# Side-chain replacements in a nanobody against a Streptomyces polyketide cyclase

The target was a polyketide cyclase from Streptomyces.

Target sequence: MIPVNDKPLSKRTPEEVYASHGAALMAEDLDALAANFAEDAVIITPAGVRHGKDGARQNFTQLFSDLPQAEWDMKTTLFGGEILFLEWSATSAENNATHGVDTFVIRDGLIQAQTVRYALTPKSR

Starting nanobody, numbered sequentially along the chain: QVQLQESGGGLVQPGGSLRLSCAASGFTFRSLAMSWVRQAPGEGREWVSSIAWKNGNTYYDDSVKGRFTIARDNVKNTLYLLMDSLKSDDTAVYYCTTWVSYPGTHHQRAVWGQGTQVTVSS

Modelled complex:
């Protein structure tokens, strides 16, 4: 029998947070995505700096507008302590994304910071 | 290579129970966690539950806590979702999904099952 285990979010490892992030990303579930971010998280893109769970929702709303129902290719996933480095690309009906690069700082079971950059290429040419 | 196949969906009355299964098949793969995601007709997808591969820790969306139980059988390589106290709002196609690593690389890709329909009729 496997016991029911509802571990507090603060006890999650960086790997567990990333797994939750990936599931939420594939679901395009803004609430689940935001739940993985700290209330005072810092999110940096080339467009500027956003904060907290609301900042995450705004950022991912834009991402899903750019890349609706994307197929994600996480080319490189590397953990260094509390730091996660991602390289990725994505394909969708509207756009493709290339040269995706993220850095996450994950501490106390939550994303404390994220930087993210990618290049869009329209699908139709 | 890695394939996921859901089963166990069906029609059930409110307050009823179902057990969903997700059989994983393929050669060697690595996964950080396996998840259940659902999608109701005309709605976006919603994360339901995850179980961590290594330590077996479980996580649930607030809407299903206390009603749903995720479990994994390592011998059968099968993921389960035990659903109790089902409500009409639980009506959806349920998918199992995971991120898998190719051996010897840091490359990961998403794998989805085809889904199983759960209908809670009022």
């Amino acid at each position: 029998m496997i016991p029911v285990n509802d571990k507090p979010l603060s006890k999650r490892t960086p790997e567990e947070v990333y797994a939750s992030h990936g599931a939420a990303l594939m679901a395009e579930d803004l609430d689940a995505l935001a739940a993985n971010f700290a209330e005072d998280a810092v999110i940096i893109t080339p467009a500027g700096v956003r904060h907290g769970k609301d900042g995450a929702r705004q950022n991912f709303t834009q991402l899903f507008s750019d890349l609706p129902q994307a197929e994600w290719d996480m080319k490189t996933t590397l953990f260094g302590g509390e730091i996660l480095f991602l390289e990725w690309s994505a394909t969708s009906a509207e756009n493709n994304a290339t040269h995706g690069v993220d850095t996450f700082v994950i501490r106390d079971g939550l994303i404390q910071a994220q930087t993210v950059r990618y290049a869009l290429t329209p699908k139709s040419r | 290579q890695v394939q996921l196949q859901e089963s166990g969906g069906g029609l059930v009355q409110p307050g009823g129970s179902l057990r969903l299964s997700c059989a994983a098949s393929g050669f060697t793969f690595r996964s950080l966690a396996m998840s259940w995601v659902r999608q109701a007709p005309g709605e976006g997808r919603e994360w339901v539950s995850s179980i961590a591969w290594k330590n077996g820790n479980t996580y649930y969306d607030d809407s299903v806590k206390g009603r749903f139980t995720i479990a994994r059988d390592n011998v059968k390589n099968t993921l389960y979702l035990l659903m109790d106290s089902l409500k009409s709002d639980d009506t959806a196609v349920y998918y199992c999904t995971t991120w898998v690593s190719y051996p010897g690389t840091h490359h990961q890709r998403a794998v989805w099952g085809q889904g199983t329909q759960v209908t809670v009729s009022s």

All structures and outcomes described here were computed from predicted interfaces, and none was measured.

## CDR2 and CDR3 side chains

The first mutant carried S50→I in CDR2, and the modelled interface improved greatly. S50 had made no steady contact, whereas I50 packed against target A19, and framework W47 gained a contact with target A23. Both alanines lie in a helix, where their small nonpolar side chains probably suited a larger hydrophobic partner. This mutant became the running best.

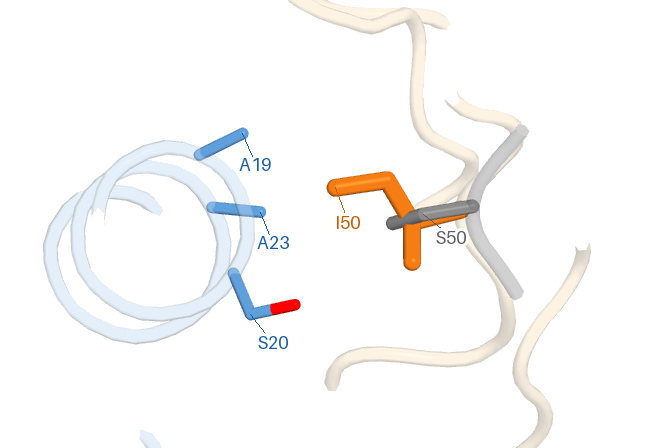
S50→I near target A19, S20 and A23, with the old side chain in gray, the new one in orange and target residues in blue. Each close-up shows one of several predicted models, with close polar atoms joined by dashes; the text counts only contacts that most of the models share.

Adding W53→L in CDR2 and G104→K in CDR3 was expected to help. Neither position held a steady target contact before or after. Elsewhere, binder L32 lost its packing against target Y18, and binder H106 lost its packing against target T76 and its backbone hydrogen bond with T77. The contacts did not explain the gain, but both replacements were carried forward.

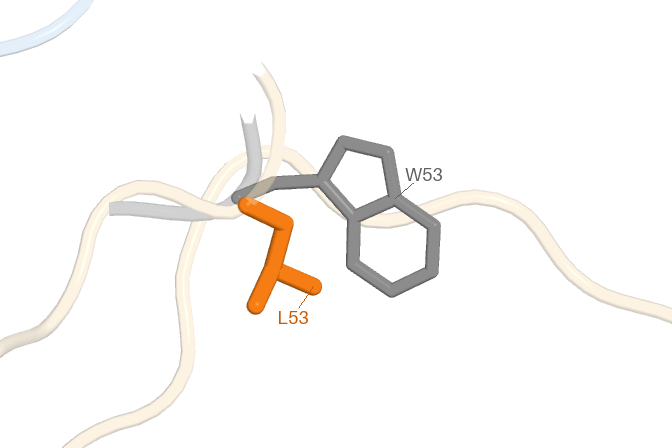
W53→L, with no target residue close enough to be drawn.

With I50→S in CDR2 and Q108→S in CDR3, the modelled interface deteriorated sharply. S50 gave up target A19 and only grazed A23. S108 kept the backbone hydrogen bond with target M74 but lacked the glutamine's bond to T77. Either loss could have contributed, and a new contact between binder K65 and target D6 did not compensate.

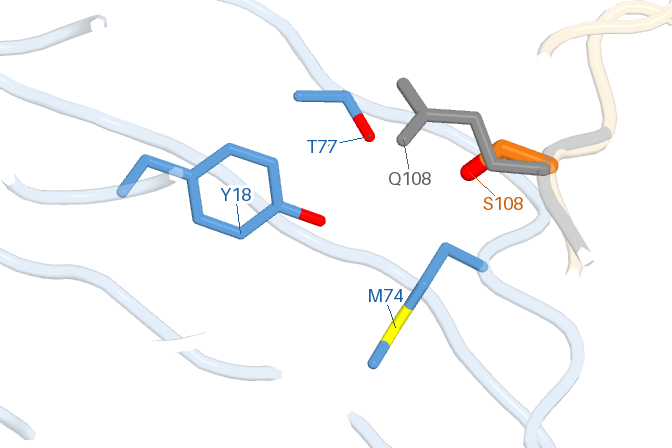
Q108→S beside target Y18, M74 and T77.

Pairing I50→S with H106→N in CDR3 was expected to hurt considerably. Binder residue 106 only brushed the target strand around M74 and K75 in either form. The clearer losses were the packing of I50 against target A19 and of binder W47 against target A23, which suggested that position 50 was the main cause.

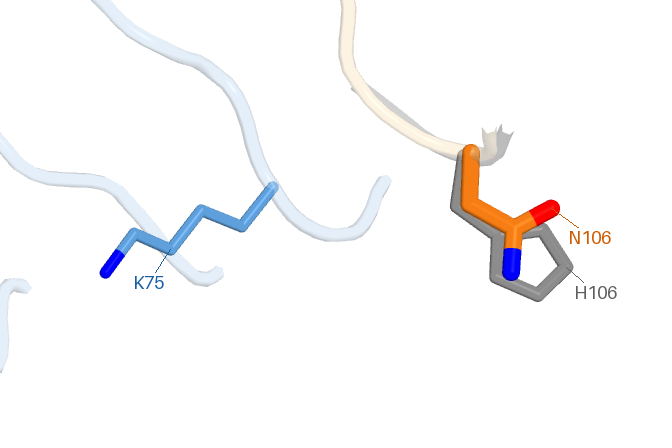
H106→N beside target K75.

The CDR2 replacements N57→L and Y59→N left the modelled interface about level with the running best, and they were not kept. Both hydrogen bonds from these positions to target E16 disappeared, as did a salt bridge between framework R45 and target E28. However, L57 lay against target K7 and R12, N59 still met target L9, and binder I50 reached target S20. The new packing may have offset the lost polar contacts.

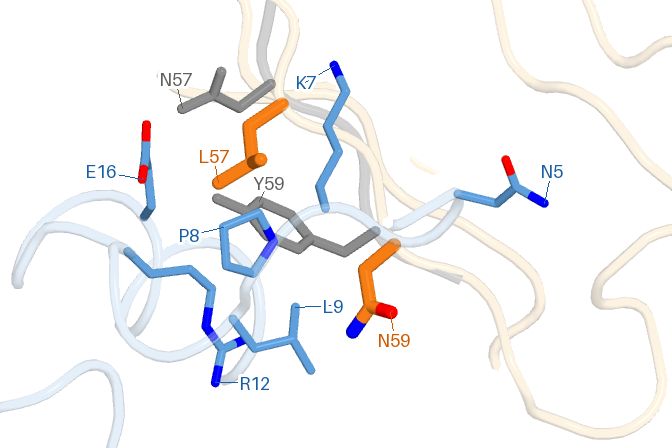
N57→L and Y59→N among target K7, L9, R12 and E16.

A mutant combining N55→R in CDR2 with R109→G in CDR3 was expected to hurt severely. N55 had hydrogen-bonded to target E16, and R109 had formed a salt bridge with target D73. The mutant could not be placed reliably on the target, so its contacts were unknown. Glycine cannot supply that salt bridge, but the effects of the two replacements could not be separated.

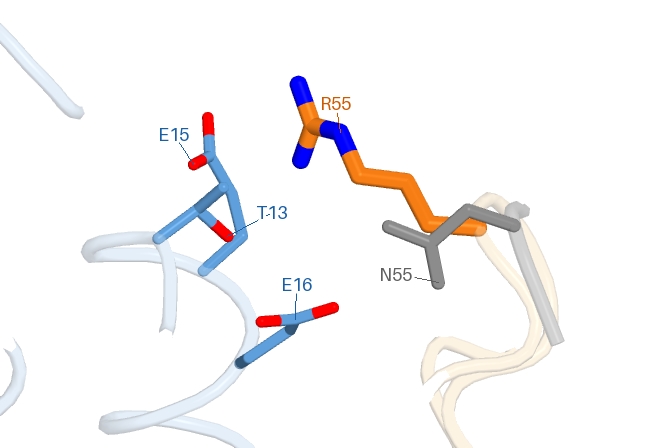
N55→R near target T13, E15 and E16, with the mutant laid onto the earlier design's pose.

## CDR positions around the target's helical face

When A33→G in CDR1 accompanied I50→S, the modelled interface deteriorated markedly. Target A19 lost both the light touch of binder A33 and the packing of I50. Binder R45, W47 and Y59 also lost contacts with target E28, A23 and L9, respectively. A salt bridge from binder K65 to target D6 and restored contacts from binder H106 to target T76 and T77 were not enough to make up the difference.

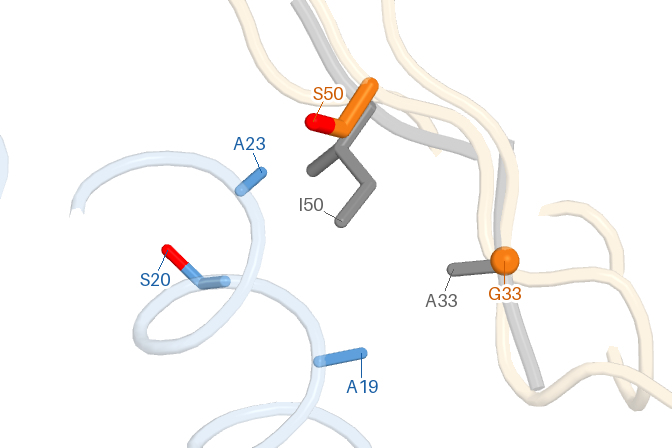
I50→S and A33→G near target A19, S20 and A23.

The CDR3 pair T98→F and H106→D was expected to hurt greatly. T98 had been in marginal contact with target M26, and H106 with target M74 to T76. No dependable binding pose emerged for the mutant. Added bulk or a new negative charge might have disturbed the loop, but the sparse original contacts did not explain the result.

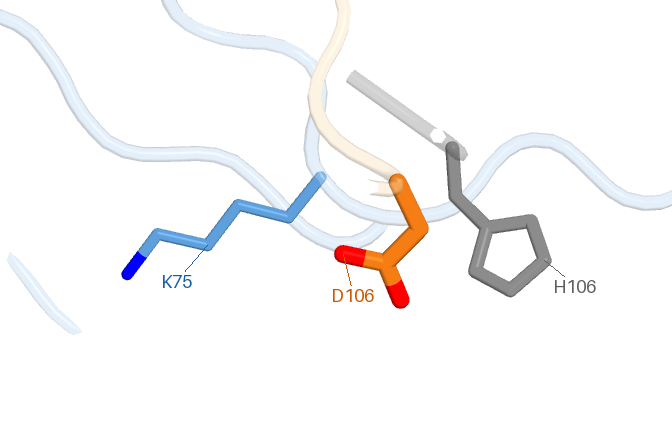
H106→D beside target K75.

I50→A, made alone in CDR2, caused a large deterioration of the modelled interface. Alanine no longer packed against target A19, and binder R45 and Q108 lost their polar links to target E28 and T77, although binder H106 regained contacts along target T76 to L78. This mutant isolated position 50 and suggested that nonpolar character was insufficient without isoleucine's reach.

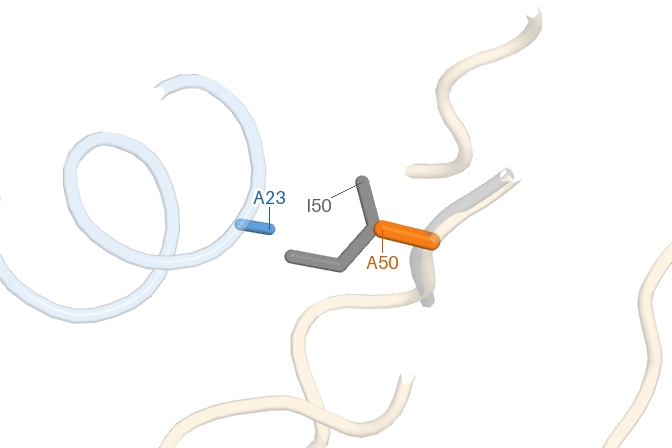
I50→A near target A23, with the old binder laid onto the new pose.

After L32→G in CDR1 and R109→Y in CDR3, the modelled interface deteriorated steeply. L32 had lightly touched target E15, Y18 and A19, while R109 had paired with target D73. The mutant's pose was too uncertain to interpret. Both mutants lacking R109 fared badly, consistent with a useful charge pair, though each carried a second replacement.

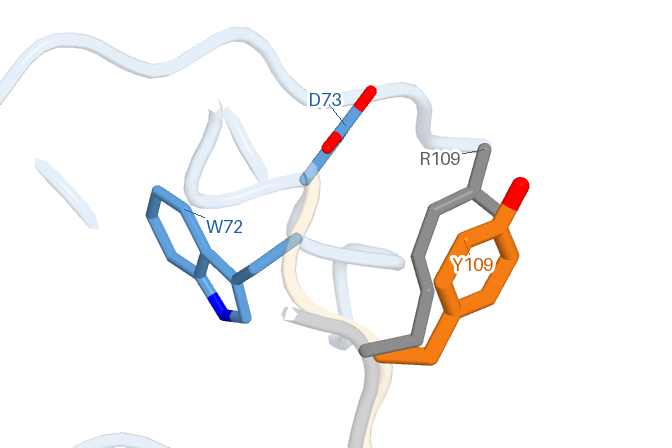
R109→Y near target W72 and D73, with the mutant laid onto the earlier design's pose.

Combining A33→G in CDR1 with A52→M in CDR2 improved the modelled interface. A52 had packed only against target E16, whereas the longer, flexible methionine also covered A19. G33 made no steady contact. Fuller coverage of the helix was a plausible reason for the gain, although neither replacement was tested alone. Both joined the running best.

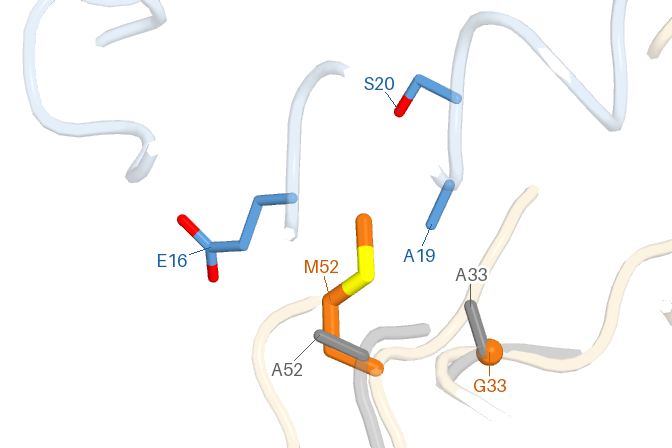
A52→M and A33→G near target E16, A19 and S20.

## The CDR3 contact patch and the CDR2 tyrosine

W99→M in CDR3 left the modelled interface essentially unchanged in quality and was not retained. Tryptophan had hydrogen-bonded to the backbone of target G22 and packed against G22, M26, W72 and M74. Methionine kept only M26 and M74, while binder T97 lost its contact with target M26 and binder R45 its salt bridge. Hydrophobic contact with the two target methionines may therefore have been what mattered most here.

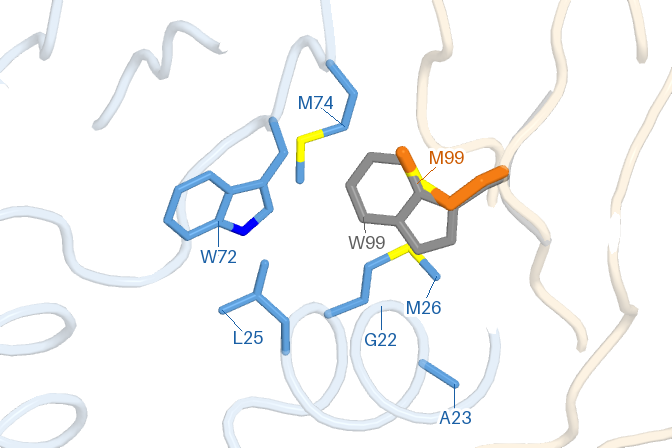
W99→M among target G22, M26, W72 and M74.

Together, Q108→Y and A110→R in CDR3 were expected to hurt substantially. Q108 had hydrogen-bonded to target M74 and T77, and A110 had rested against target M26. The prediction gave no trustworthy placement for the mutant. The larger side chains may have crowded this patch, or a charge may have been poorly suited to the nonpolar surface of target M26.

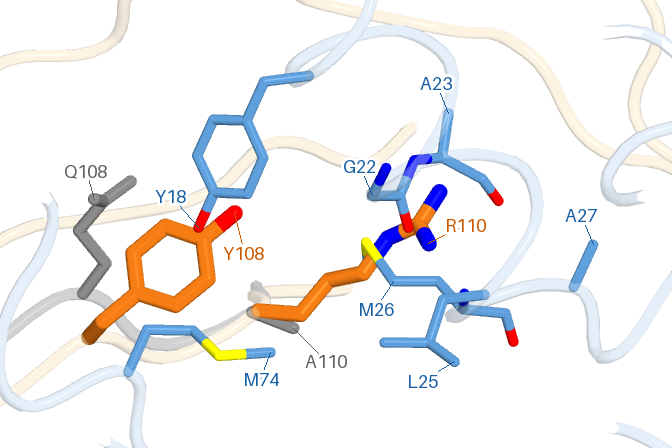
Q108→Y and A110→R near target Y18, L25, M26 and M74, with the mutant laid onto the earlier design's pose.

With H107→W in CDR3, the modelled interface deteriorated. Tryptophan preserved the packing against target D73 and K75 but lost histidine's hydrogen bond to D73. Although binder H106 gained a contact with target T76, this charged stretch of strand appeared to favor the polar bond over a larger ring.

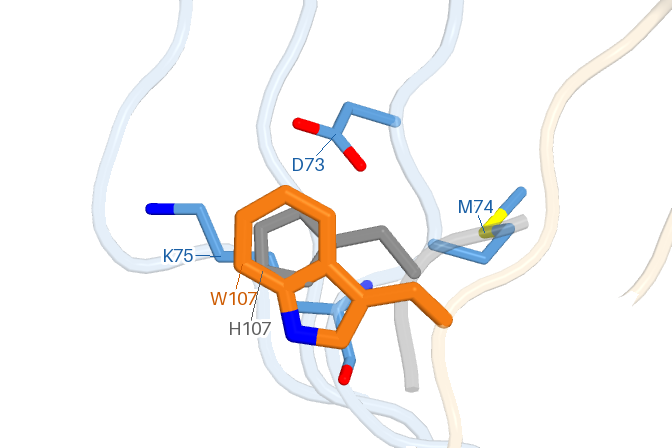
H107→W beside target D73, M74 and K75.

Y59→P in CDR2 was expected to hurt badly. Tyrosine had packed against target L9, R12 and E16 and hydrogen-bonded to E16, whereas proline merely grazed S20. Binder Y60 lost its contact with target V4 and binder R45 its salt bridge, while binder H106 regained target T76 and T77. Because asparagine had been tolerated here alongside N57→L, the damage may have reflected proline's backbone constraints as well as the lost packing.

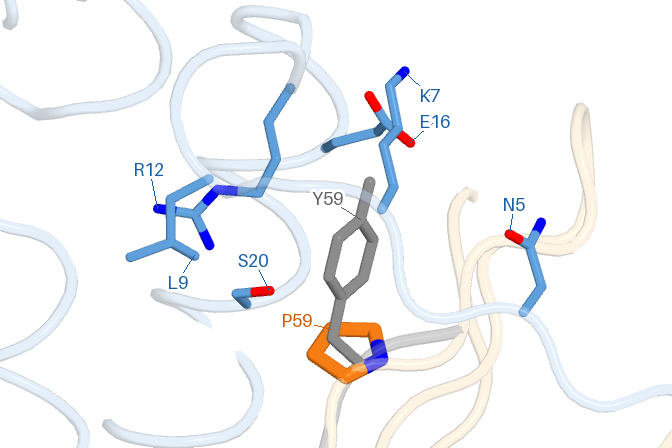
Y59→P near target L9, R12, E16 and S20.

## The interface as a whole

The best design overall carried A33→G, S50→I, A52→M, W53→L and G104→K. Its modelled interface was confidently predicted and greatly improved over the start.

Final sequence: QVQLQESGGGLVQPGGSLRLSCAASGFTFRSLGMSWVRQAPGEGREWVSIIMLKNGNTYYDDSVKGRFTIARDNVKNTLYLLMDSLKSDDTAVYYCTTWVSYPKTHHQRAVWGQGTQVTVSS

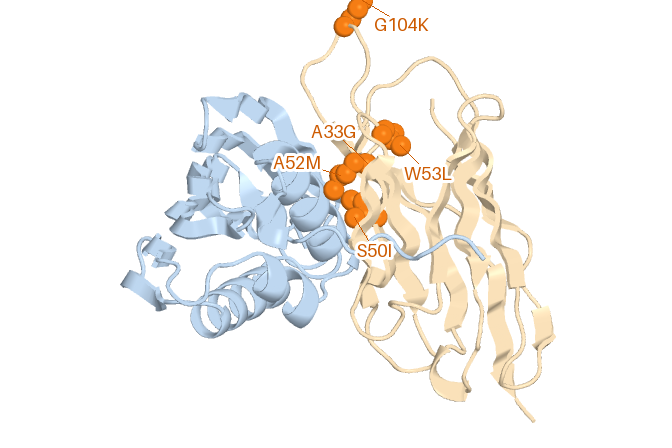
The whole final complex, with the target in pale blue, the binder in pale orange and the side chains that differ from the start as orange spheres.

The predictions favored hydrophobic coverage of the target helix around A19. The firmest evidence was for isoleucine at binder position 50, with methionine at 52 a likely contributor. A second nonpolar patch, around target M26 and M74, accepted either tryptophan or methionine at binder position 99. Around these patches, the favored design kept polar partners: binder H107 and R109 for target D73, binder Q108 for target T77, and binder N55, N57 and Y59 for target E16. The hydrogen bonds from the last two appeared dispensable when other packing took their place.

The predictions disfavored serine or alanine at binder position 50, proline at 59 and tryptophan at 107. They also argued against removing R109, enlarging 108 and 110 together, or combining T98→F with H106→D, although these cautions rested on paired replacements with uncertain poses.